The target is a DUF982 domain-containing protein from Rhizobium tubonense.

Target sequence: MERDRRIFRPVRILVAGKYKTVHTVMGAGKLLLNQWPREDGPARHKAQMTVLDAFNEEKSPEEVRQALLIAAAEANLDHSN

Starting nanobody binder, numbered sequentially along the chain: EVQLVESGGGLVQPGGSLRLSCTASGMDLGSFSVGWYRQAPGNQRELAATILSNGGTLYADSVKGRFTISRDKNTVYLQMNSLKPEDTAVYYCHLFQFGEDDILLRYWGQGTQVTVSS

This is the structural model for those sequences.
């Protein structure tokens, strides 16, 4: 087991009426995989795959951050860059 | 200690089918998200398919429509249809689970060879 230290510059995303601060690959994964408030879309799918790749060092934390922002935009979730 | 056992690999002709299985000793696979990764010689390991602990499935574009991941009790299957030479790789079962705090719990299998060749 391991503590996830894959960090990126924080993103705030409005989810279910509350802002969530996301700053790790694991945090993005929990949101995208378990807590996403909208139905699936191609950007969400790509972000989920990017998270899984990042767990295995095949994608960078910054790639996860960018994919998360695109998924949030797709889902019409208010978010800070 | 957790041990993952993959089975079902082999040699098959293009267009053929194989079914991979992943089982775990010493734990309940149902609480994990389970993925199949593949690695061809000289390439980086890539995710082919994942079944999440909540039942959701994810597929790489390169296998979508041809591969189906499923879970039955303590076994996860990857049904691979319409196989192509580019599917040739070692296929690894991978488990992950979000623990408390920022802990990521992960396990890898030893791999099973799939060869698609005339």
């Amino acid at each position: 087991m391991e503590r996830d230290r894959r960090i990126f510059r924080p993103v705030r995303i409005l989810v279910a009426g509350k802002y969530k601060t996301v700053h790790t690959v694991m945090g993005a994964g929990k949101l995208l995989l378990n807590q996403w408030p909208r139905e699936d879309g191609p950007a969400r799918h790509k972000a989920q795959m990017t998270v899984l790749d990042a767990f295995n060092e095949e994608k960078s934390p910054e790639e996860v951050r960018q994919a998360l922002l695109i998924a949030a935009a797709e889902a019409n979730l208010d978010h800070s860059n | 200690e957790v041990q993952l056992v993959e089975s079902g690999g082999g040699l098959v002709q293009p267009g053929g089918s194989l079914r991979l299985s992943c089982t775990a000793s010493g734990m309940d696979l149902g609480s994990f998200s389970v993925g199949w990764y593949r690695q061809a010689p000289g390439n980086q390991r890539e995710l082919a398919a994942t079944i999440l602990s909540n039942g959701g499935t994810l597929y790489a574009d390169s296998v979508k429509g041809r591969f189906t991941i499923s879970r039955d009790k303590n076994t996860v299957y990857l049904q691979m249809n319409s196989l192509k030479p580019e599917d040739t790789a070692v296929y690894y079962c991978h488990l992950f689970q979000f623990g408390e705090d920022d802990i990521l719990l992960r396990y890898w299998g030893q791999g099973t060879q799939v060869t698609v060749s005339s």

Every structure and outcome here comes from computational prediction, and none has been measured.

Q: What's the predicted effect of the binder mutations L58->D + Y59->L + L105->Y on binding?

A: Negative, strongly. In the reference, so far the starting design, CDR2's L58 rests against the target's H45, Q48 and M49, Y59's backbone hydrogen-bonds to H45, and CDR3's L105 touches the target's M1. The mutant has no reliable pose. Aspartate plausibly suits leucine's partly greasy site poorly, though any of the mutations could be responsible.

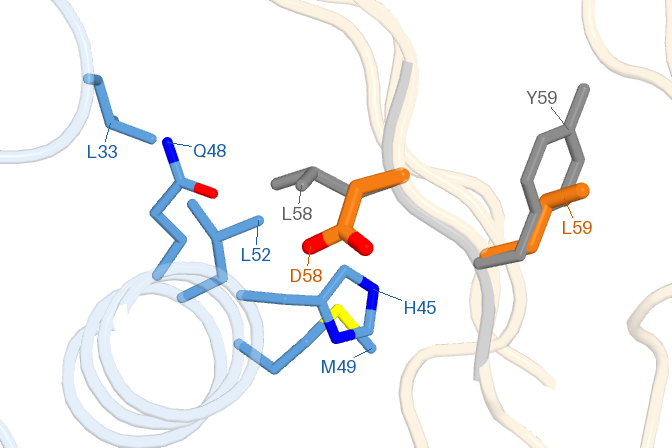
L58->D + Y59->L laid onto the earlier pose near target H45, Q48 and M49, with old side chains gray, new ones orange and target residues blue. Throughout, dashed lines are the polar contacts of just the one model drawn; the text goes by what most predictions agree on, which may be fewer bonds.

Q: Is F96->Y + F98->L + D102->N bad news for predicted binding?

A: Yes, very bad news. The two CDR3 phenylalanines cover a largely hydrophobic target patch: M26, G29, K30, L33, L52 and F55. Their replacements keep only target L52 and F55. Binder position 102 also loses its backbone hydrogen bond to the target's D4, so the blame can't be assigned.

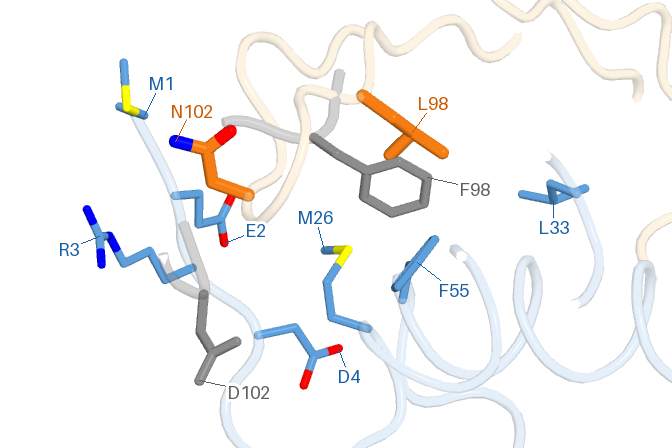
F98->L + D102->N near target D4, M26, L33 and F55.

Q: Should I expect Y59->S + D101->I to leave binding intact, or change it?

A: Expect a change, much for the worse. Serine keeps the backbone bond to the target's H45, but I101 loses the one to target K30, which binder G99 picks up. Binder N54 and F96 also let go of the target's L33, suggesting a disturbance beyond the mutated sites.

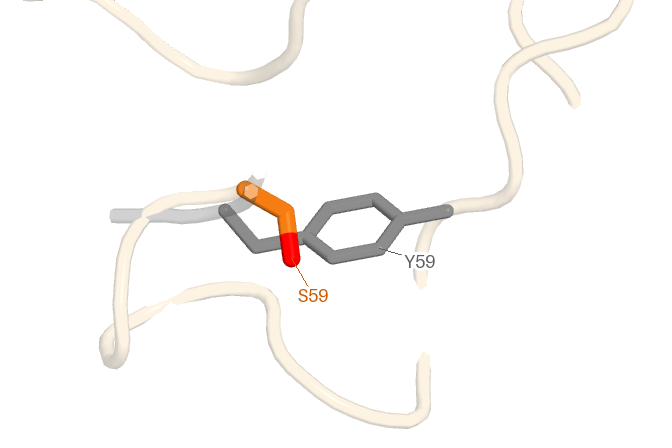
Y59->S, with no target residue close enough to draw.

Q: How does L52->D + G99->I + D102->S affect predicted binding?

A: Negatively, by a wide margin, with no dependable pose. Binder L52 had leaned on the target's L33, G99 had grazed target K30, and D102 had met target D4 and M26. Placing a charge against L33 is one plausible cost.

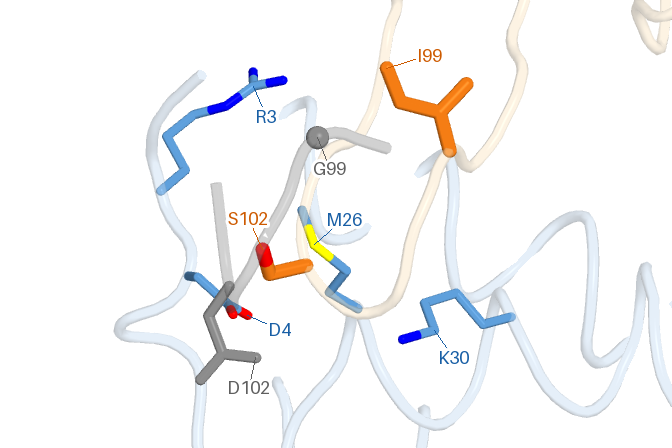
G99->I + D102->S near target R3, D4, M26 and K30.

Q: Does the model see F98->L + G99->L as bad news for binding?

A: No, it's good news, and this mutant becomes the reference. L98 gives up the target's L33 but still covers M26, G29, K30 and F55. L99 gains a backbone hydrogen bond to K30, and binder D102 settles against target R5. The pair may seat CDR3 better, and F98->L evidently need not be harmful.

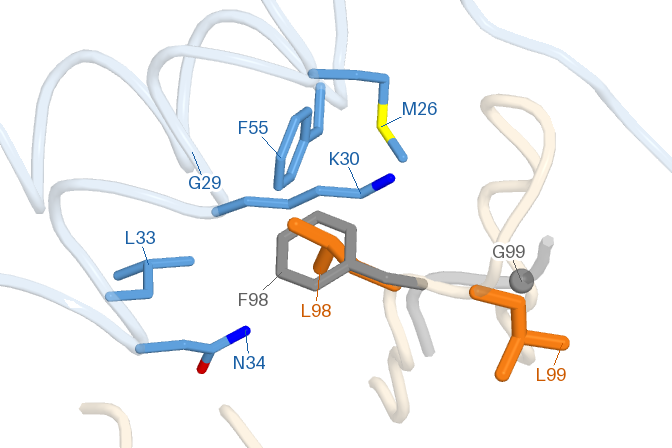
F98->L + G99->L near target M26, G29, K30, L33 and F55.

Q: Should I expect L99->F + L104->G to preserve binding, or alter it?

A: Alter it, much for the worse: the model cannot place the binder with confidence. L99 had bonded to the target's K30, while L104 paired backbones with target E2 and lay against M26 and F55. Glycine removes that hydrophobic side chain and probably loosens the loop.

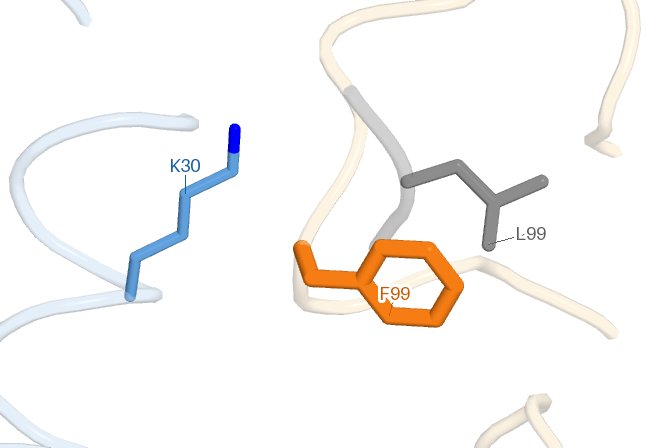
L99->F near target K30.

Q: What's the computed effect of L99->Q + I103->D on binding?

A: Strongly negative, despite new salt bridges from binder D103 to target R3 and binder D102 to target K30. Q99 swaps its K30 bond for contact with the target's M1, and D102 loses target R5 and its backbone pairing with D4. The added charge pairs apparently don't pay for the rearrangement.

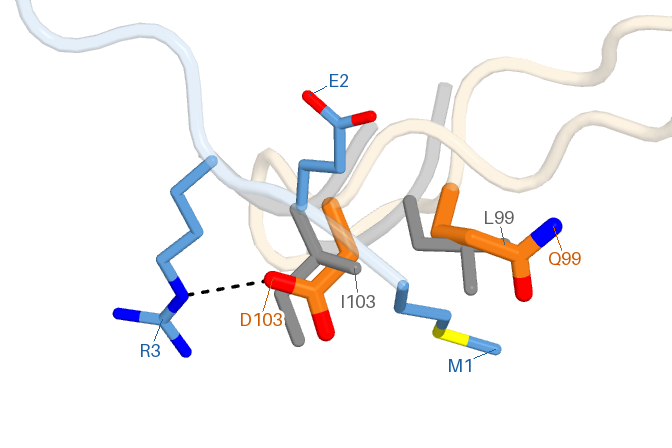
L99->Q + I103->D near target M1, E2 and R3.

Q: May I ask whether Y59->F + D101->L is bad news for predicted binding?

A: Yes, very. F59 loses the backbone bond to the target's H45, while L101 keeps the one this reference makes to target R3. Binder F96, L99 and D102 lose target L33, K30 and R5 respectively. New polar contacts to the target's N56 and E58 don't appear to compensate.

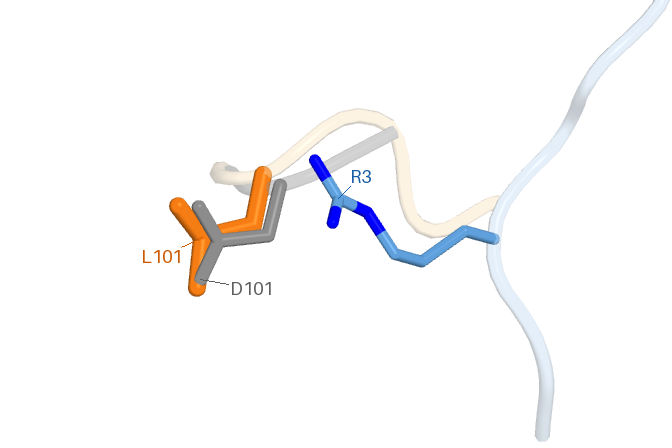
D101->L near target R3.

Q: Is L52->P + Y59->T + L98->G expected to leave binding intact, or change it?

A: Change it, greatly for the worse, leaving no trustworthy pose. Glycine strips away the leucine that covered the target's M26, G29, K30 and F55. Proline may distort CDR2, where binder L52 and Y59 had held target L33 and H45.

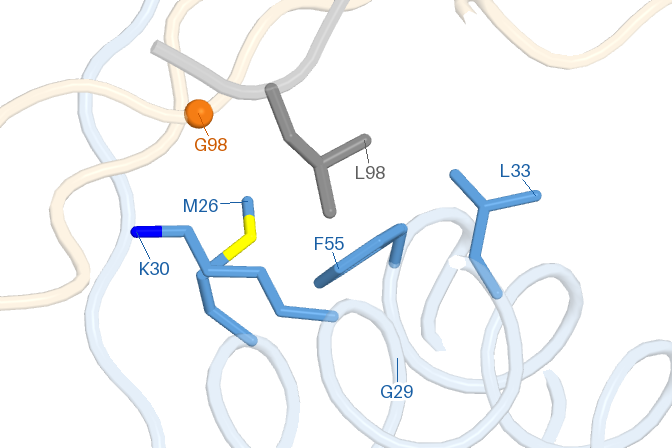
L98->G near target M26, G29, K30, L33 and F55.

Q: What does Y59->F + L99->I + I103->Y do to predicted binding?

A: Harm, and a lot of it. F59 keeps its bond to the target's H45, and Y103 still meets target M1 and R3. But I99 loses the target's K30, and binder N54 and F96 slip off target L33. Isoleucine branches next to the backbone and may bend the loop differently from leucine.

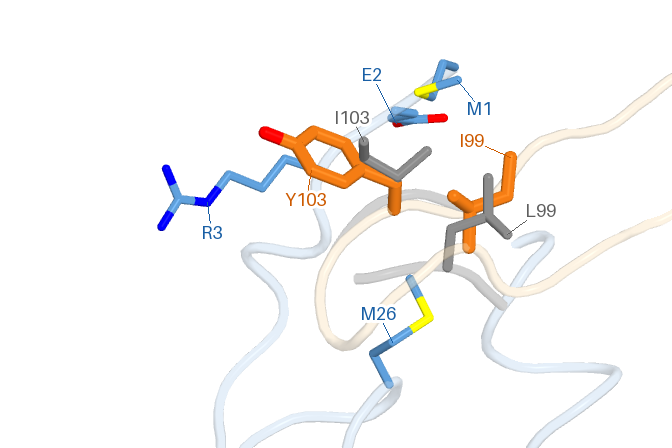
L99->I + I103->Y near target M1, E2, R3 and M26.

Q: Would I103->W + L104->I be bad news for modelled binding?

A: No, neither good nor bad, so the reference stays. W103 keeps the target's M1 and R3 and adds E2. I104 preserves the backbone pairing with E2 and the contacts with target M26 and F55, suggesting that another sizeable hydrophobic residue can do leucine's job.

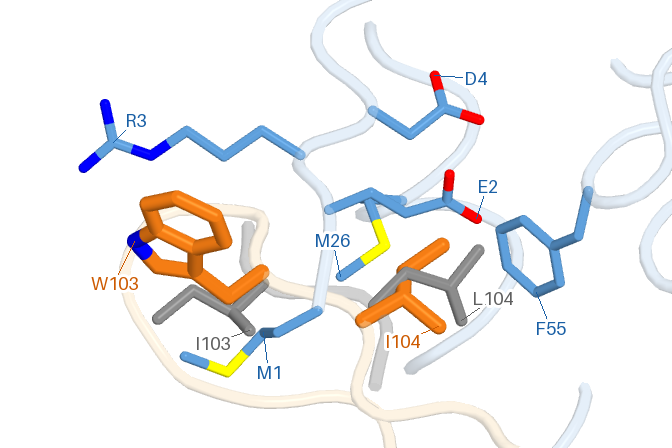
I103->W + L104->I near target M1, E2, R3, M26 and F55.

Q: Should I expect L52->M + Y59->G to keep binding intact, or change it?

A: Keep it about intact, and neither mutation is carried forward. Methionine, also hydrophobic, takes over the contact with the target's L33. G59 only brushes target H45 and M49, and binder L47 and T50 lose target L52. Binder Y59 and its backbone bond seem dispensable here.

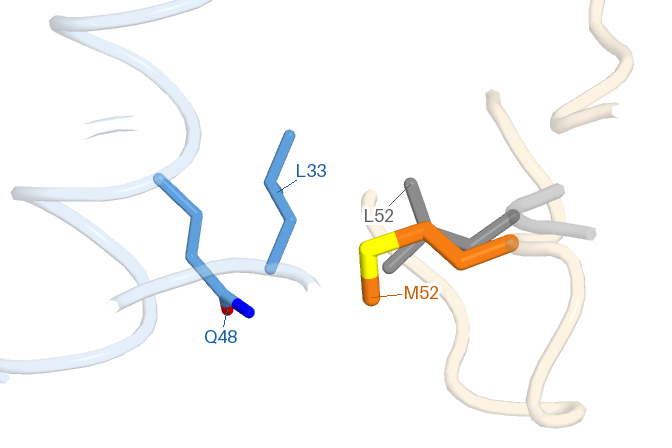
L52->M near target L33 and Q48.

Q: What's the predicted effect of L52->K + E100->D + L104->F?

A: Sharply negative, with no credible pose. Binder E100 had only skimmed the target's K30, and phenylalanine preserves the hydrophobic character of L104. Lysine is a reasonable suspect, since like the earlier aspartate it puts a charge beside the target's L33.

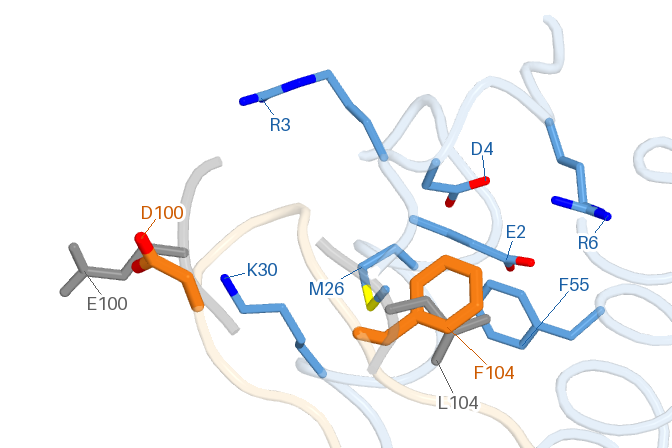
E100->D + L104->F near target E2, M26, K30 and F55.

Q: Is N54->T + G56->R + L104->F bad news for computed binding?

A: No, it's good news, and this mutant is the new reference. T54 loses asparagine's hydrogen bond to the target's L33 backbone. Where glycine made no lasting contact, R56 bonds to the backbone of target P37 and R38 and lies along R38 and R44, despite the like charge.

F104 keeps the backbone pairing with target E2 and the M26 and F55 contacts, while spreading over E2, R3 and D4. Binder Y37, R45 and H94 gain polar contacts with target D53, E58 and N56 respectively. The broader interface may explain the gain, but no single mutation can be credited.

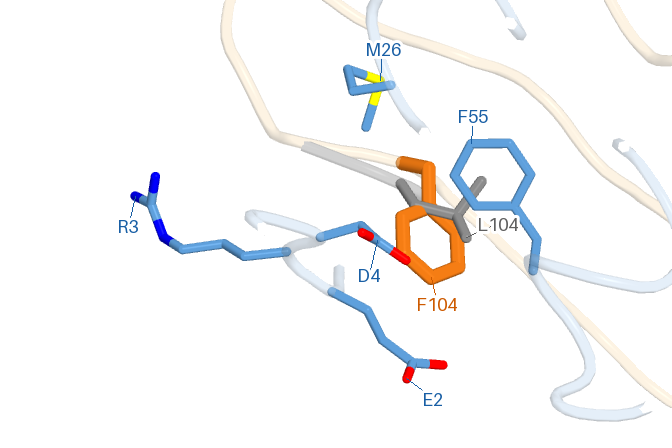
L104->F near target E2, R3, D4, M26 and F55.

Q: Should I expect S33->N + D101->G to leave binding as it is, or change it?

A: Expect a large change for the worse. Binder position 33 makes no stable contact before or after, and position 101 switches its backbone bond from the target's K30 to R3. The contacts don't explain so large a drop.

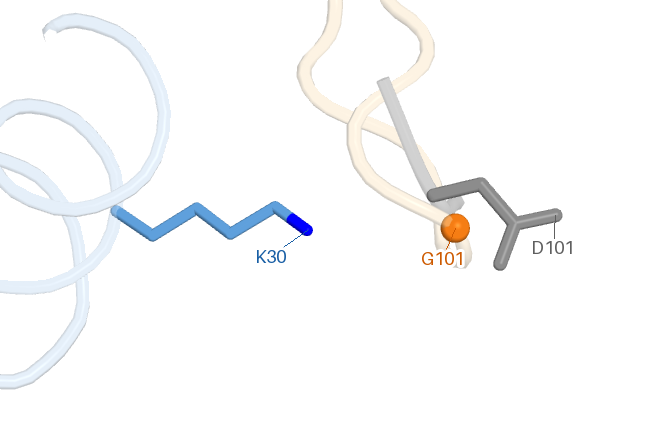
D101->G near target K30.

Q: What's the predicted effect of S33->N + D101->G + I103->G?

A: Neutral, so the reference stands. G101 keeps the backbone bond to the target's K30. G103 gives up close contact with target M1 and R3, while binder L99 reaches M1. Adding I103->G thus cancels the previous mutant's loss, perhaps by letting the loop relax.

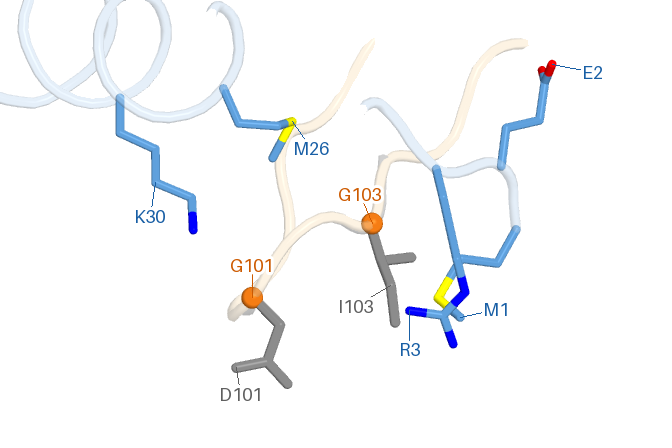
D101->G + I103->G near target M1, R3 and K30.

Q: Is S53->V + F96->L + D101->G bad news for predicted binding?

A: No, neither good nor bad, and the reference is unchanged. V53 only grazes the target's L33 and N34, and G101 keeps the bond to target K30. L96 retains target F55 but loses L33 and L52. New contacts, binder T50 with target L52 and binder R106 with target E57, may offset that.

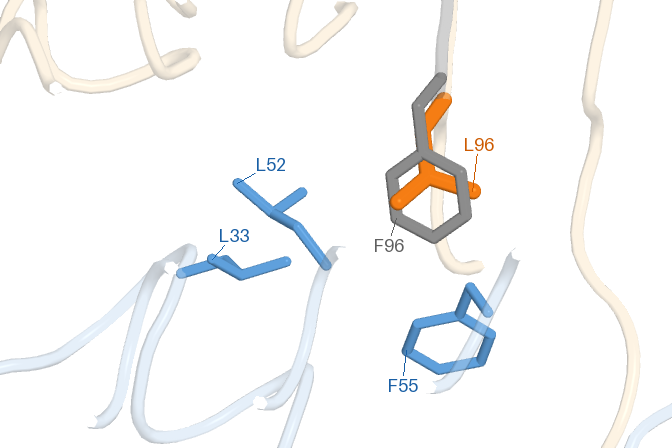
F96->L near target L33, L52 and F55.

Q: Should I expect D101->G + I103->G to leave binding intact, or change it?

A: Leave it about intact, so the reference holds. G101 again bonds to the target's K30, which takes no side chain, and binder L99 covers target M1 as position 103 withdraws. S33->N evidently made little difference alongside this pair.

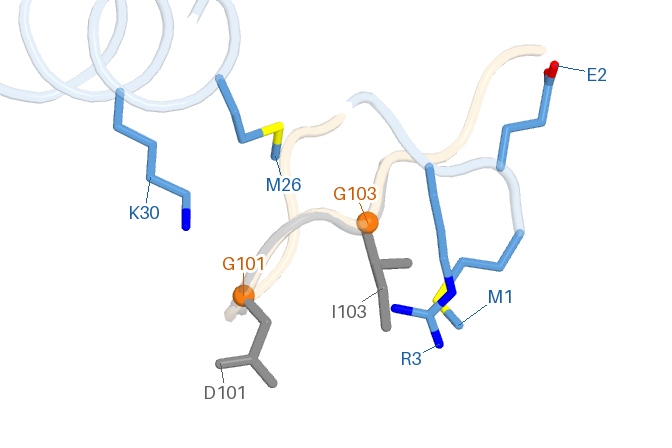
D101->G + I103->G near target M1, E2, R3 and K30.

The best design carries N54->T + G56->R + F98->L + G99->L + L104->F. It has a confidently modelled interface and is predicted to bind far better than the start.

Final sequence: EVQLVESGGGLVQPGGSLRLSCTASGMDLGSFSVGWYRQAPGNQRELAATILSTGRTLYADSVKGRFTISRDKNTVYLQMNSLKPEDTAVYYCHLFQLLEDDIFLRYWGQGTQVTVSS

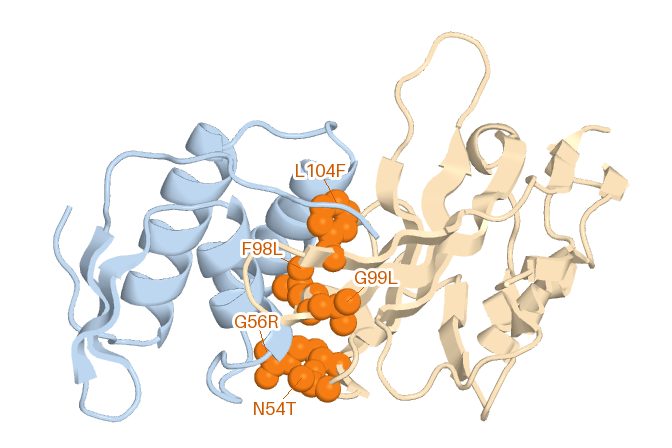
The final complex, with the target pale blue, the binder pale orange and side chains that differ from the start as orange spheres.

The predictions favor hydrophobic cover for the target's M26, L33, L52 and F55, supplied by binder F96, L98 and F104, with leucine or methionine at binder position 52. Binder L47 and L58 extend that cover to the target's M49. CDR3 should pair backbones with the target's E2 and D4 through positions 104 and 102, where aspartate also forms salt bridges with target R3 and R5. Leucine fares best at binder position 99, though it was never tested alone.

Around the edge, the predictions favor binder R56 reaching the target's P37 and R38, and polar partners for target N56 in binder Y37, H94 and R106. Binder positions 59, 101 and 103 can lose their side chains in some combinations, but not reliably. What to avoid, judging from combined mutations, is charge or proline at binder position 52, aspartate at 58, glycine at 98 or 104, and new salt bridges that cost CDR3 its backbone pairing.